Target, a helix-turn-helix domain-containing protein from Sphingomonas: MPDPITPEEFDALYIARVKALRQLRGMTAGQMSTLLGVPAERYRKYESRTPMPHALMEQFALITGVSVEFLLTGRRVAGKGPYPDVPGPHMIEQWRADRLANGGKSARKHD

Starting minibinder, 79 residues: MSKMSKKLQKLIKEMQEAQEEALKEKTVESYERVISVYEKVIAELEKIKNTDENYAMKEILRAQLKELYKEKLEAAKKQ

Structure prediction before any mutation:
């Protein structure tokens, strides 16, 4: 059983997912920022360092064709139960291992 | 930070084109073409450094593959 996702890991995955969803739609950052009604400079921060505010989530999810829950968590919820349809736990553990190897950092643990 | 490889960029473009075609055709064959490209993109992502962005792409593509298999099944029922 993997440890719960930390707040730092959650934000890292969320920021990456925002960028990946735009890229997979074939949209530029400028096109997405225009559709969201935010300045392009501000939007680009949402893909690199700053979690996109919750107030933009519904419109972003609509534009990219995913649910708000998937946008927020990376999990599909087929029955709204506590066990969503997700990649297996081995994907999370592999990603944690890869992050550690790539930068020497794991998700920050709060002690 | 890291740029996507030319191969990955080309595959993502092919994926988008196949999705547009499947939206119009809605045939088993068109869904099979989309699924094939999705699997190629995932395979390419498995070969390279698993950055946060690459991990997120795999999350998204695997979730979308499940929907594509459902669409293929529905199309097969009509054929």
């Amino acid at each position: 059983m993997p440890d719960p996702i930390t707040p730092e890991e959650f934000d890292a995955l969320y920021i990456a997912r925002v960028k990946a969803l735009r890229q997979l739609r074939g949209m530029t950052a400028g096109q997405m920022s225009t559709l969201l009604g935010v300045p392009a400079e501000r939007y680009r921060k949402y893909e690199s360092r700053t979690p996109m505010p919750h107030a933009l989530m519904e419109q972003f999810a609509l534009i990219t064709g995913v649910s708000v829950e998937f946008l927020l968590t990376g999990r599909r919820v087929a029955g709204k139960g506590p066990y969503p349809d997700v990649p297996g736990p081995h994907m999370i553990e592999q990603w944690r291992a890869d992050r550690l190897a790539n930068g020497g950092k794991s998700a920050r643990k709060h002690d | 930070m890291s740029k996507m490889s030319k191969k990955l960029q080309k595959l993502i473009k092919e994926m988008q084109e196949a999705q547009e075609e499947a939206l119009k055709e809605k045939t088993v064959e068109s869904y099979e073409r989309v699924i094939s490209v999705y699997e190629k993109v995932i395979a390419e992502l498995e070969k390279i450094k698993n950055t946060d962005e690459n991990y997120a792409m795999k999350e998204i593509l695997r979730a979308q593959l499940k929907e594509l298999y459902k669409e293929k099944l529905e199309a097969a029922k009509k054929q």

The site centred on the target's helical stretch from Ala12 to Leu24, together with Phe70, a loop containing Arg76, and the helix bearing Met91 and Trp95. The binder met it mainly through helix 3. All structures and outcomes described here were computed, and none was measured.

## Variant 1: Q16Y, V28I, Y31L

Following Q16Y, V28I and Y31L, the complex was predicted to be about as stable as before. Binder Gln16 had hydrogen-bonded to the backbone of target Leu24. Tyrosine extended this bonding to Gln23 and Gly26 and lay against Leu24 and Arg25, but binder Glu53 lost its salt bridge to target Lys19, perhaps offsetting the gain. Binder positions 28 and 31 made no lasting contact. The starting design remained the parent sequence.

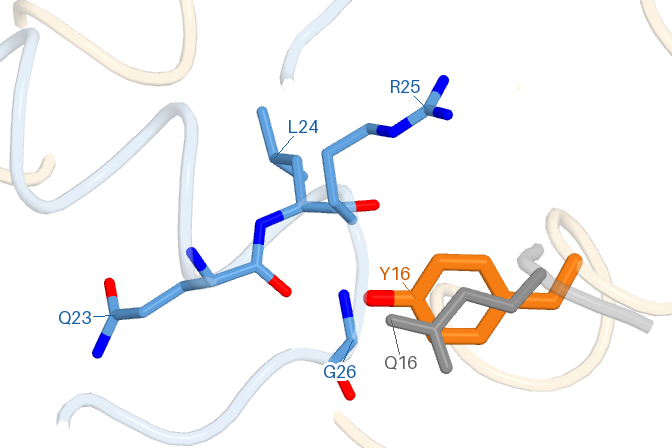
Q16Y near target Gln23, Leu24, Arg25 and Gly26, with the old side chain gray, the new one orange and target residues blue. In every panel, a dashed line is a polar contact in that particular model; only those that persist from model to model count as bonds in the text.

## Variant 2: A56E

With A56E, predicted binding fell sharply. Binder Ala56 had nestled against target Ala16 and Arg17, and the variant could not be placed reliably. Although Arg17 offered an opposite charge, there was probably too little room for glutamate.

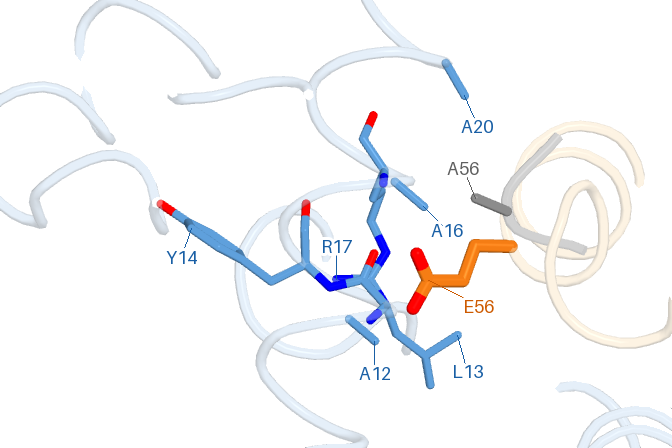
A56E overlaid on the parent pose, near target Leu13, Ala16, Arg17 and Ala20.

## Variant 3: K49M, L61E, A63V

The predicted effect of K49M, L61E and A63V was a large reduction in binding. Binder Lys49 had touched target Asn102, Leu61 had touched Leu24, and Ala63 had touched Phe70 and Arg76. No dependable pose emerged. A carboxylate beside the target's nonpolar Leu24 was a plausible cause, though no change was tested alone.

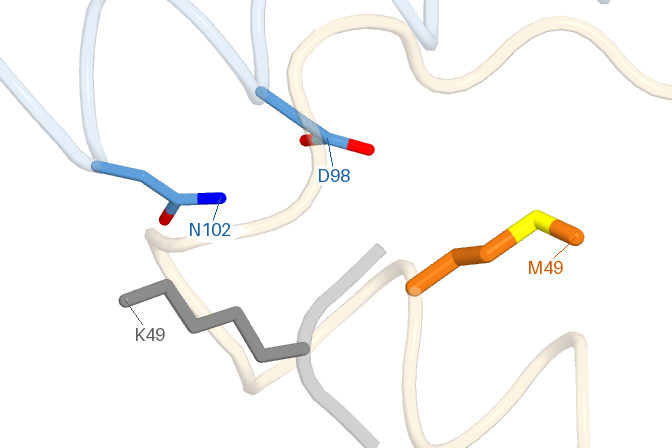
K49M overlaid on the parent pose, near target Asp98 and Asn102.

## Variant 4: Y55M, R62L, A63W

In this binder, Y55M, R62L and A63W left modelled binding about level. Binder Tyr55 gave up its packing against target Leu13, Met91, Ile92 and Trp95, and position 62 left target Met91. In a shifted pose, the large binder Trp63 reached past target Phe70 and Arg76 to Gly81 and Pro82, which may have compensated. The parent sequence was retained.

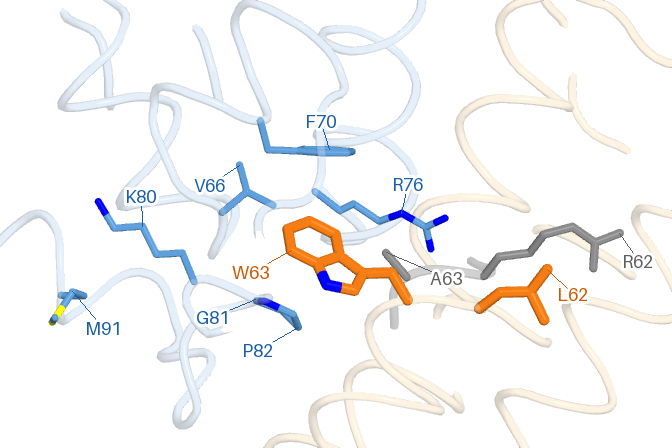
A63W and R62L near target Phe70, Arg76, Pro82 and Met91.

## Variant 5: I12V, E53S, I60L

For I12V, E53S and I60L, computed affinity went down. Binder Val12 still met target Leu24, but Ser53 could not maintain the salt bridge to target Lys19. Binder Leu60 kept target Leu21, Leu24 and Phe70 while losing Arg17 and Ala20, suggesting that isoleucine's branching fitted better. Either loss could have contributed.

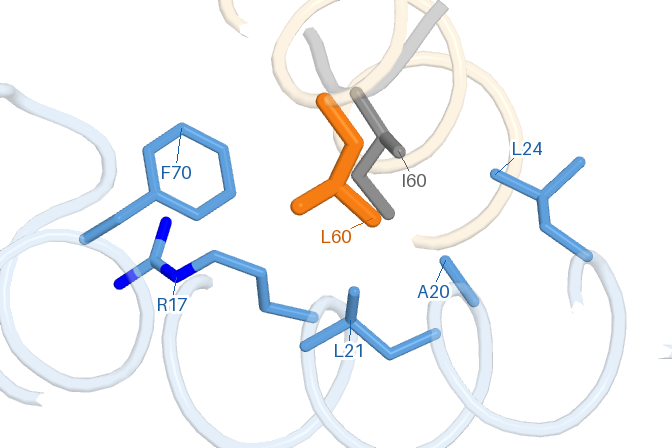
I60L among target Arg17, Ala20, Leu21, Leu24 and Phe70.

## Variant 6: M1I

Once M1I was introduced, binding was expected to stay about level. The binder's terminal methionine had only grazed target Lys19, and isoleucine made no persistent contact, so little was at stake. The change was not kept.

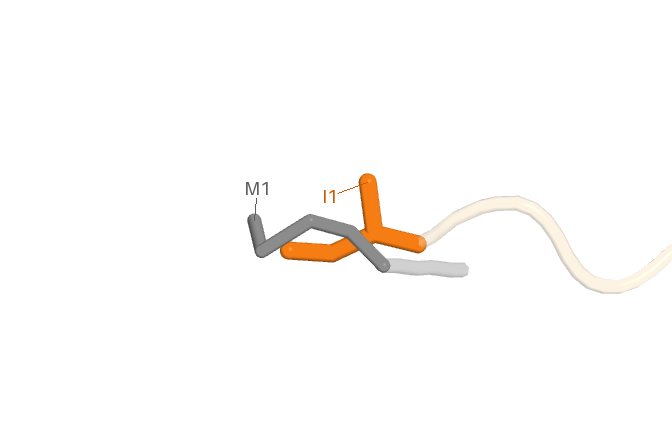
M1I, with no target residue close enough to be drawn.

## Variant 7: K66E

Following K66E, the complex was predicted to be more stable. Binder Lys66 had paired with target Asp85 but sat near the like charge of target Arg76. Glutamate formed a salt bridge with that arginine and packed against it and Tyr83, while binder Lys70 no longer crowded it. Replacing repulsion with attraction probably explained the gain. This variant became the parent sequence.

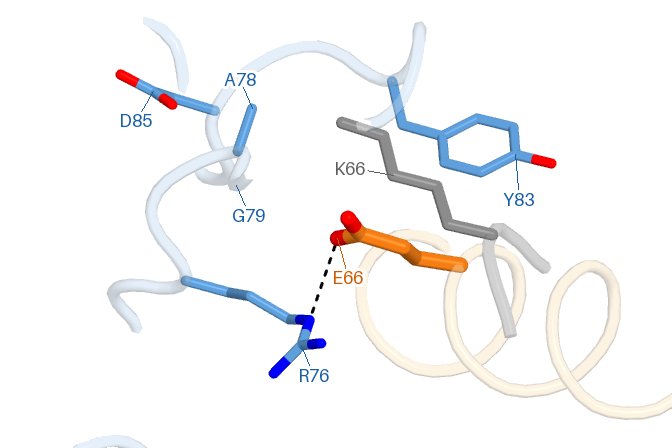
K66E near target Arg76, Tyr83 and Asp85.

## Variant 8: S2E, M4L, A63N

With S2E, M4L and A63N, predicted binding rose. Binder Glu2 and Leu4 had no stable contacts. Binder Asn63 kept alanine's contact with target Phe70 but not with Arg76, and binder Glu59 now also rested on Phe70. These small differences did not clearly explain the gain. All three changes were carried forward.

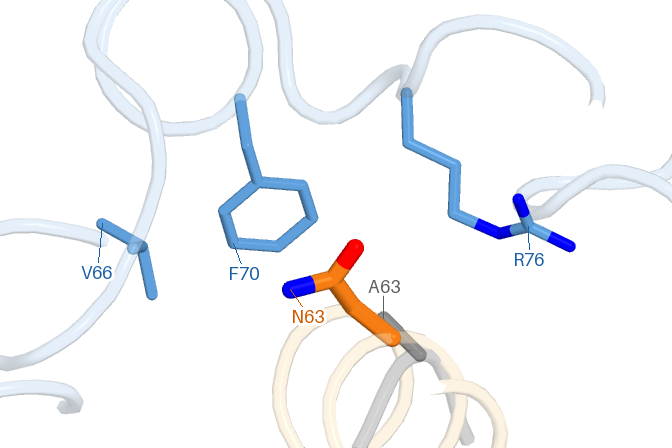
A63N near target Val66, Phe70 and Arg76.

## Variant 9: M57E

The predicted effect of M57E, relative to the parent sequence, was weaker binding. Binder Met57 had covered target Leu24, whereas glutamate only brushed Ala20 and Gln23. Binder Ile12 also lost touch with target Leu24, suggesting that this leucine was better served by nonpolar neighbours.

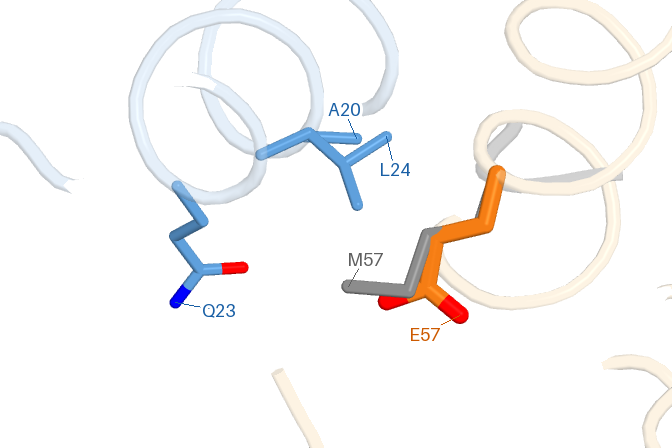
M57E near target Ala20, Gln23 and Leu24.

## Variant 10: M1R, E59D, L65F

In this binder, M1R, E59D and L65F reduced modelled binding. Binder Asp59, one carbon shorter than glutamate, lost both the salt bridge to target Arg17 and the contact with Phe70. The pose shifted, binder position 65 moved from target Tyr83 to Leu24 and Val66, and binder Asn50 left target Trp95. Binder Arg1 made no lasting contact. Lost reach at position 59 was one possible cause.

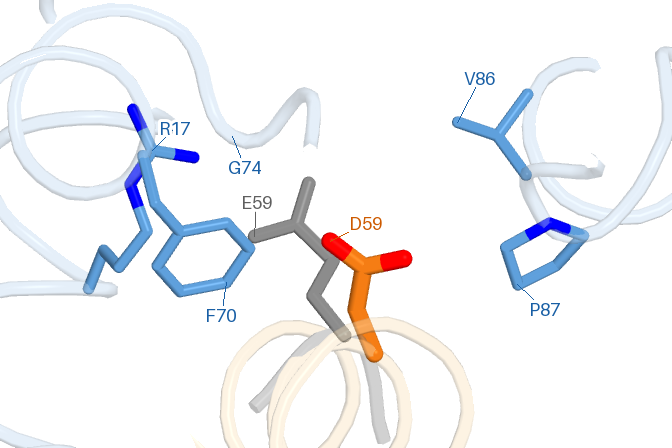
E59D near target Arg17, Phe70 and Gly74.

## Variant 11: E66L, K70E

For E66L and K70E, computed affinity went up. Binder Leu66 surrendered the salt bridge but packed against target Arg76, Ala78 and Tyr83. Binder Glu70 took over the pairing with target Arg76, which also gained a salt bridge from binder Glu67 and a backbone hydrogen bond with binder Asn63. The pair apparently divided the work, one residue covering nonpolar surface and the other supplying charge. This became the parent sequence.

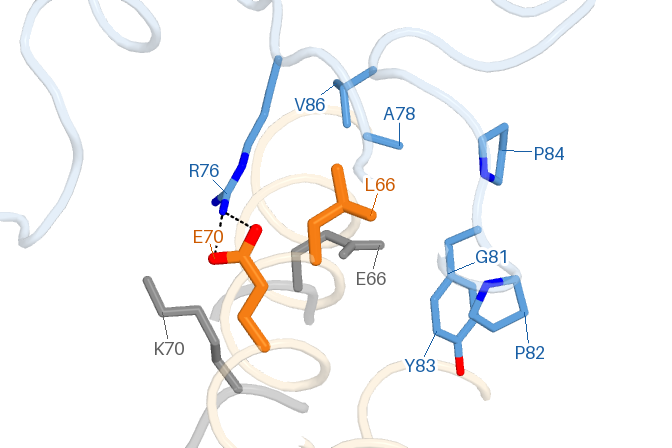
E66L and K70E near target Arg76, Ala78 and Tyr83.

## Variant 12: K49E, N63K, L66K

Once K49E, N63K and L66K were introduced, binding was expected to decrease greatly. Binder Lys63 lost asparagine's hydrogen bonds to target Arg76, and binder Lys66 retained only target Tyr83. In the shifted pose, binder Glu49 exchanged target Asp98 for a hydrogen bond to Asn102. The added positive charges were probably unwelcome near the arginine, consistent with the earlier gain from K66E.

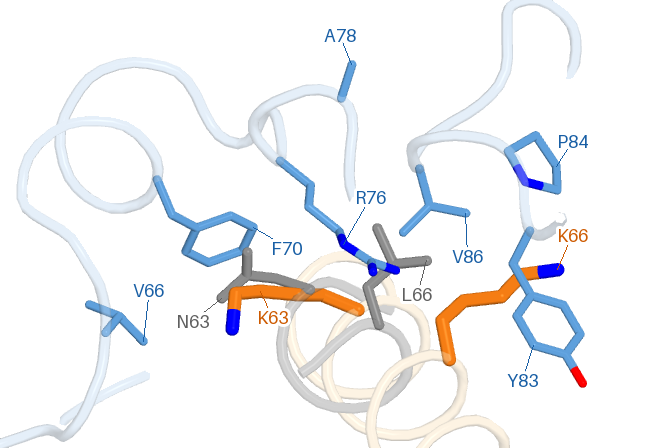
L66K and N63K near target Phe70, Arg76 and Tyr83.

## Variant 13: A56E, L61W, E67N

Following A56E, L61W and E67N, the complex was predicted to be far less stable, and its arrangement was uncertain. Binder Leu61 had only skimmed target Leu24, while binder Glu67 had paired with target Arg76. Since A56E alone had been severely disruptive, little could be inferred about the other changes.

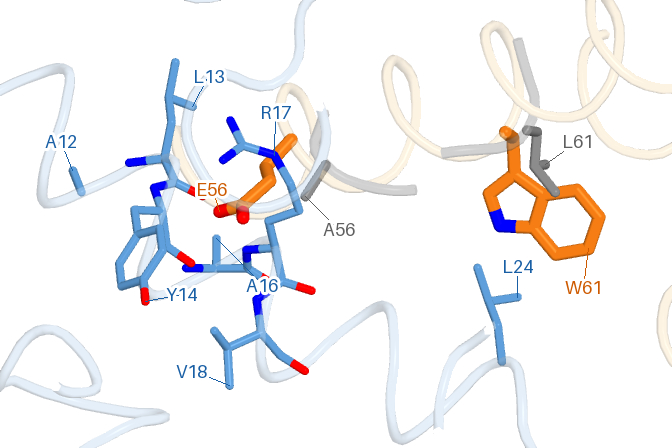
A56E and L61W overlaid on the parent pose, near target Ala16, Arg17 and Leu24.

## Variant 14: E59D, R62H

With E59D and R62H, predicted binding fell. Binder His62 preserved the contact with target Met91. Binder Asp59 again lost target Arg17 and Phe70, pairing with Arg75 instead, and binder Ala56 also lost Arg17. The recurrence suggested that glutamate's length mattered, although aspartate was never tested alone.

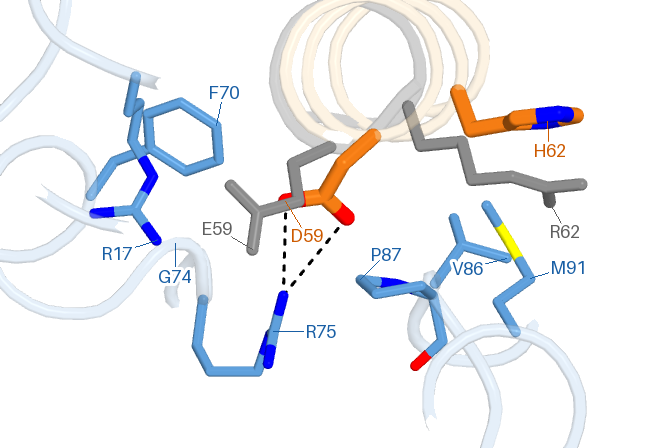
E59D and R62H near target Arg17, Phe70, Arg75 and Met91.

## Variant 15: A56E

The predicted effect of A56E on the current parent sequence was a large reduction in binding. Once more, replacing the methyl group against target Ala16 and Arg17 left no trustworthy pose. The added contacts around target Arg76 apparently could not make up for crowding here.

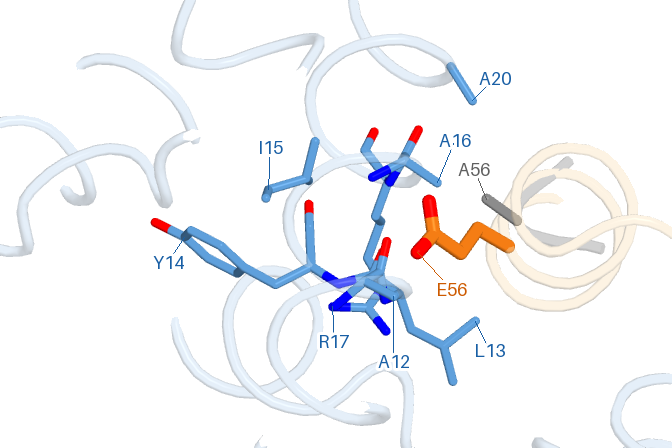
A56E overlaid on the parent pose, near target Ala12, Ala16, Arg17 and Ala20.

## Variant 16: M1E, M57Q, I60M

In this binder, M1E, M57Q and I60M greatly reduced modelled binding. The binder adopted a different pose, in which its Glu1 and Gln57 only grazed the target. Binder Met60 kept none of isoleucine's packing from target Arg17 to Leu24 and Phe70. A flexible, unbranched chain may have filled that hollow poorly, though the more polar Gln57 could also have contributed.

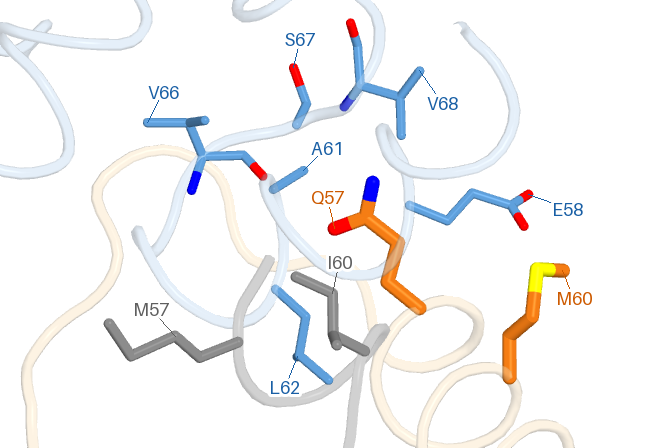
I60M and M57Q, with the old binder overlaid on the new pose, near target Ala61, Leu62, Val66 and Ser67.

## Variant 17: D52F

For D52F, computed affinity dropped steeply. Binder Asp52 had hydrogen-bonded to target Trp95 and formed a salt bridge with Arg99. Phenylalanine could do neither and settled against target Ala12 and Leu13 as the pose shifted. Binder Lys49 and Asn50 also lost packing, so the aspartate probably anchored this end of the interface.

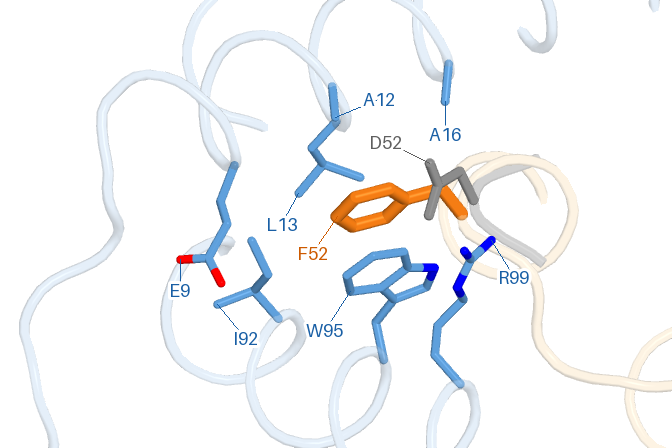
D52F near target Ala12, Leu13, Trp95 and Arg99.

## Variant 18: K49R, E53Y, I60K

Once K49R, E53Y and I60K were introduced, binding was expected to decrease greatly, and no reliable pose was found. Binder position 49, formerly against target Asp98, kept its charge, but position 53 lost the carboxylate that had paired with target Lys19. Binder Lys60 would have brought positive charge into a largely nonpolar hollow beside target Arg17, a likely but unisolated cause.

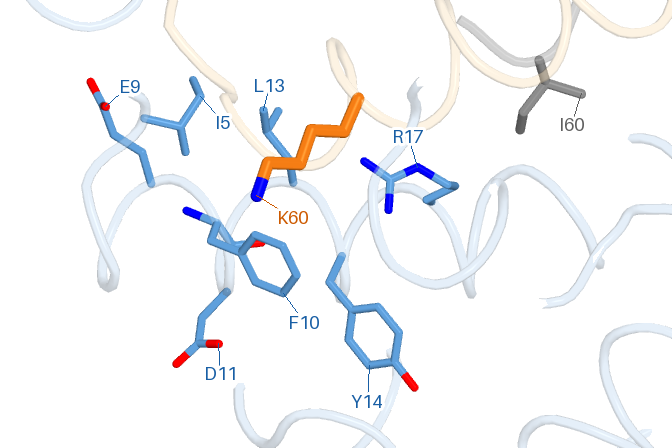
I60K overlaid on the parent pose, near target Leu13, Tyr14 and Arg17.

## The final design

Variant 11 was the best overall, with a confidently modelled interface and far better predicted binding than the start. It carried S2E, M4L, A63N, K66L and K70E.

Final sequence: MEKLSKKLQKLIKEMQEAQEEALKEKTVESYERVISVYEKVIAELEKIKNTDENYAMKEILRNQLLELYEEKLEAAKKQ

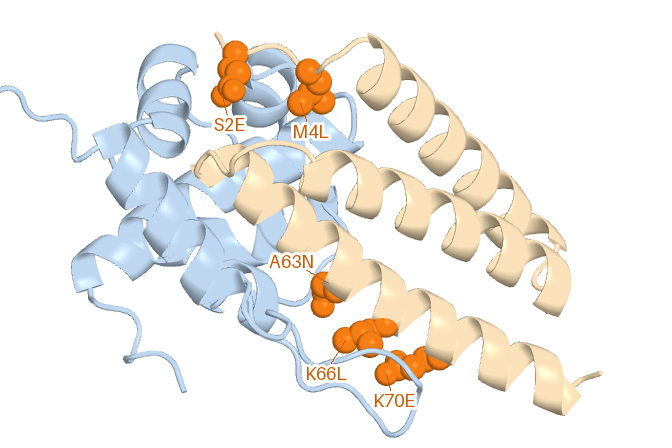
The final complex, with the target pale blue, the binder pale orange and side chains that differ from the start as orange spheres.

The predictions favored a closely fitted binder helix 3, with small Ala56 against target Ala16 and Arg17, and branched Ile60 among target Ala20, Leu21, Leu24 and Phe70. Acidic binder residues flanked this core: Asp52 for target Trp95 and Arg99, Glu53 for target Lys19, and the long Glu59 for target Arg17. Around target Arg76, the preferred binder combined hydrogen bonding from Asn63, nonpolar packing from Leu66 and negative charge from Glu67 and Glu70.

Single changes argued against glutamate at binder positions 56 and 57, an aromatic ring at 52 and lysine at 66. Combined changes suggested, less firmly, avoiding a shorter acid at 59, replacements for Ile60 and further positive charge near target Arg76.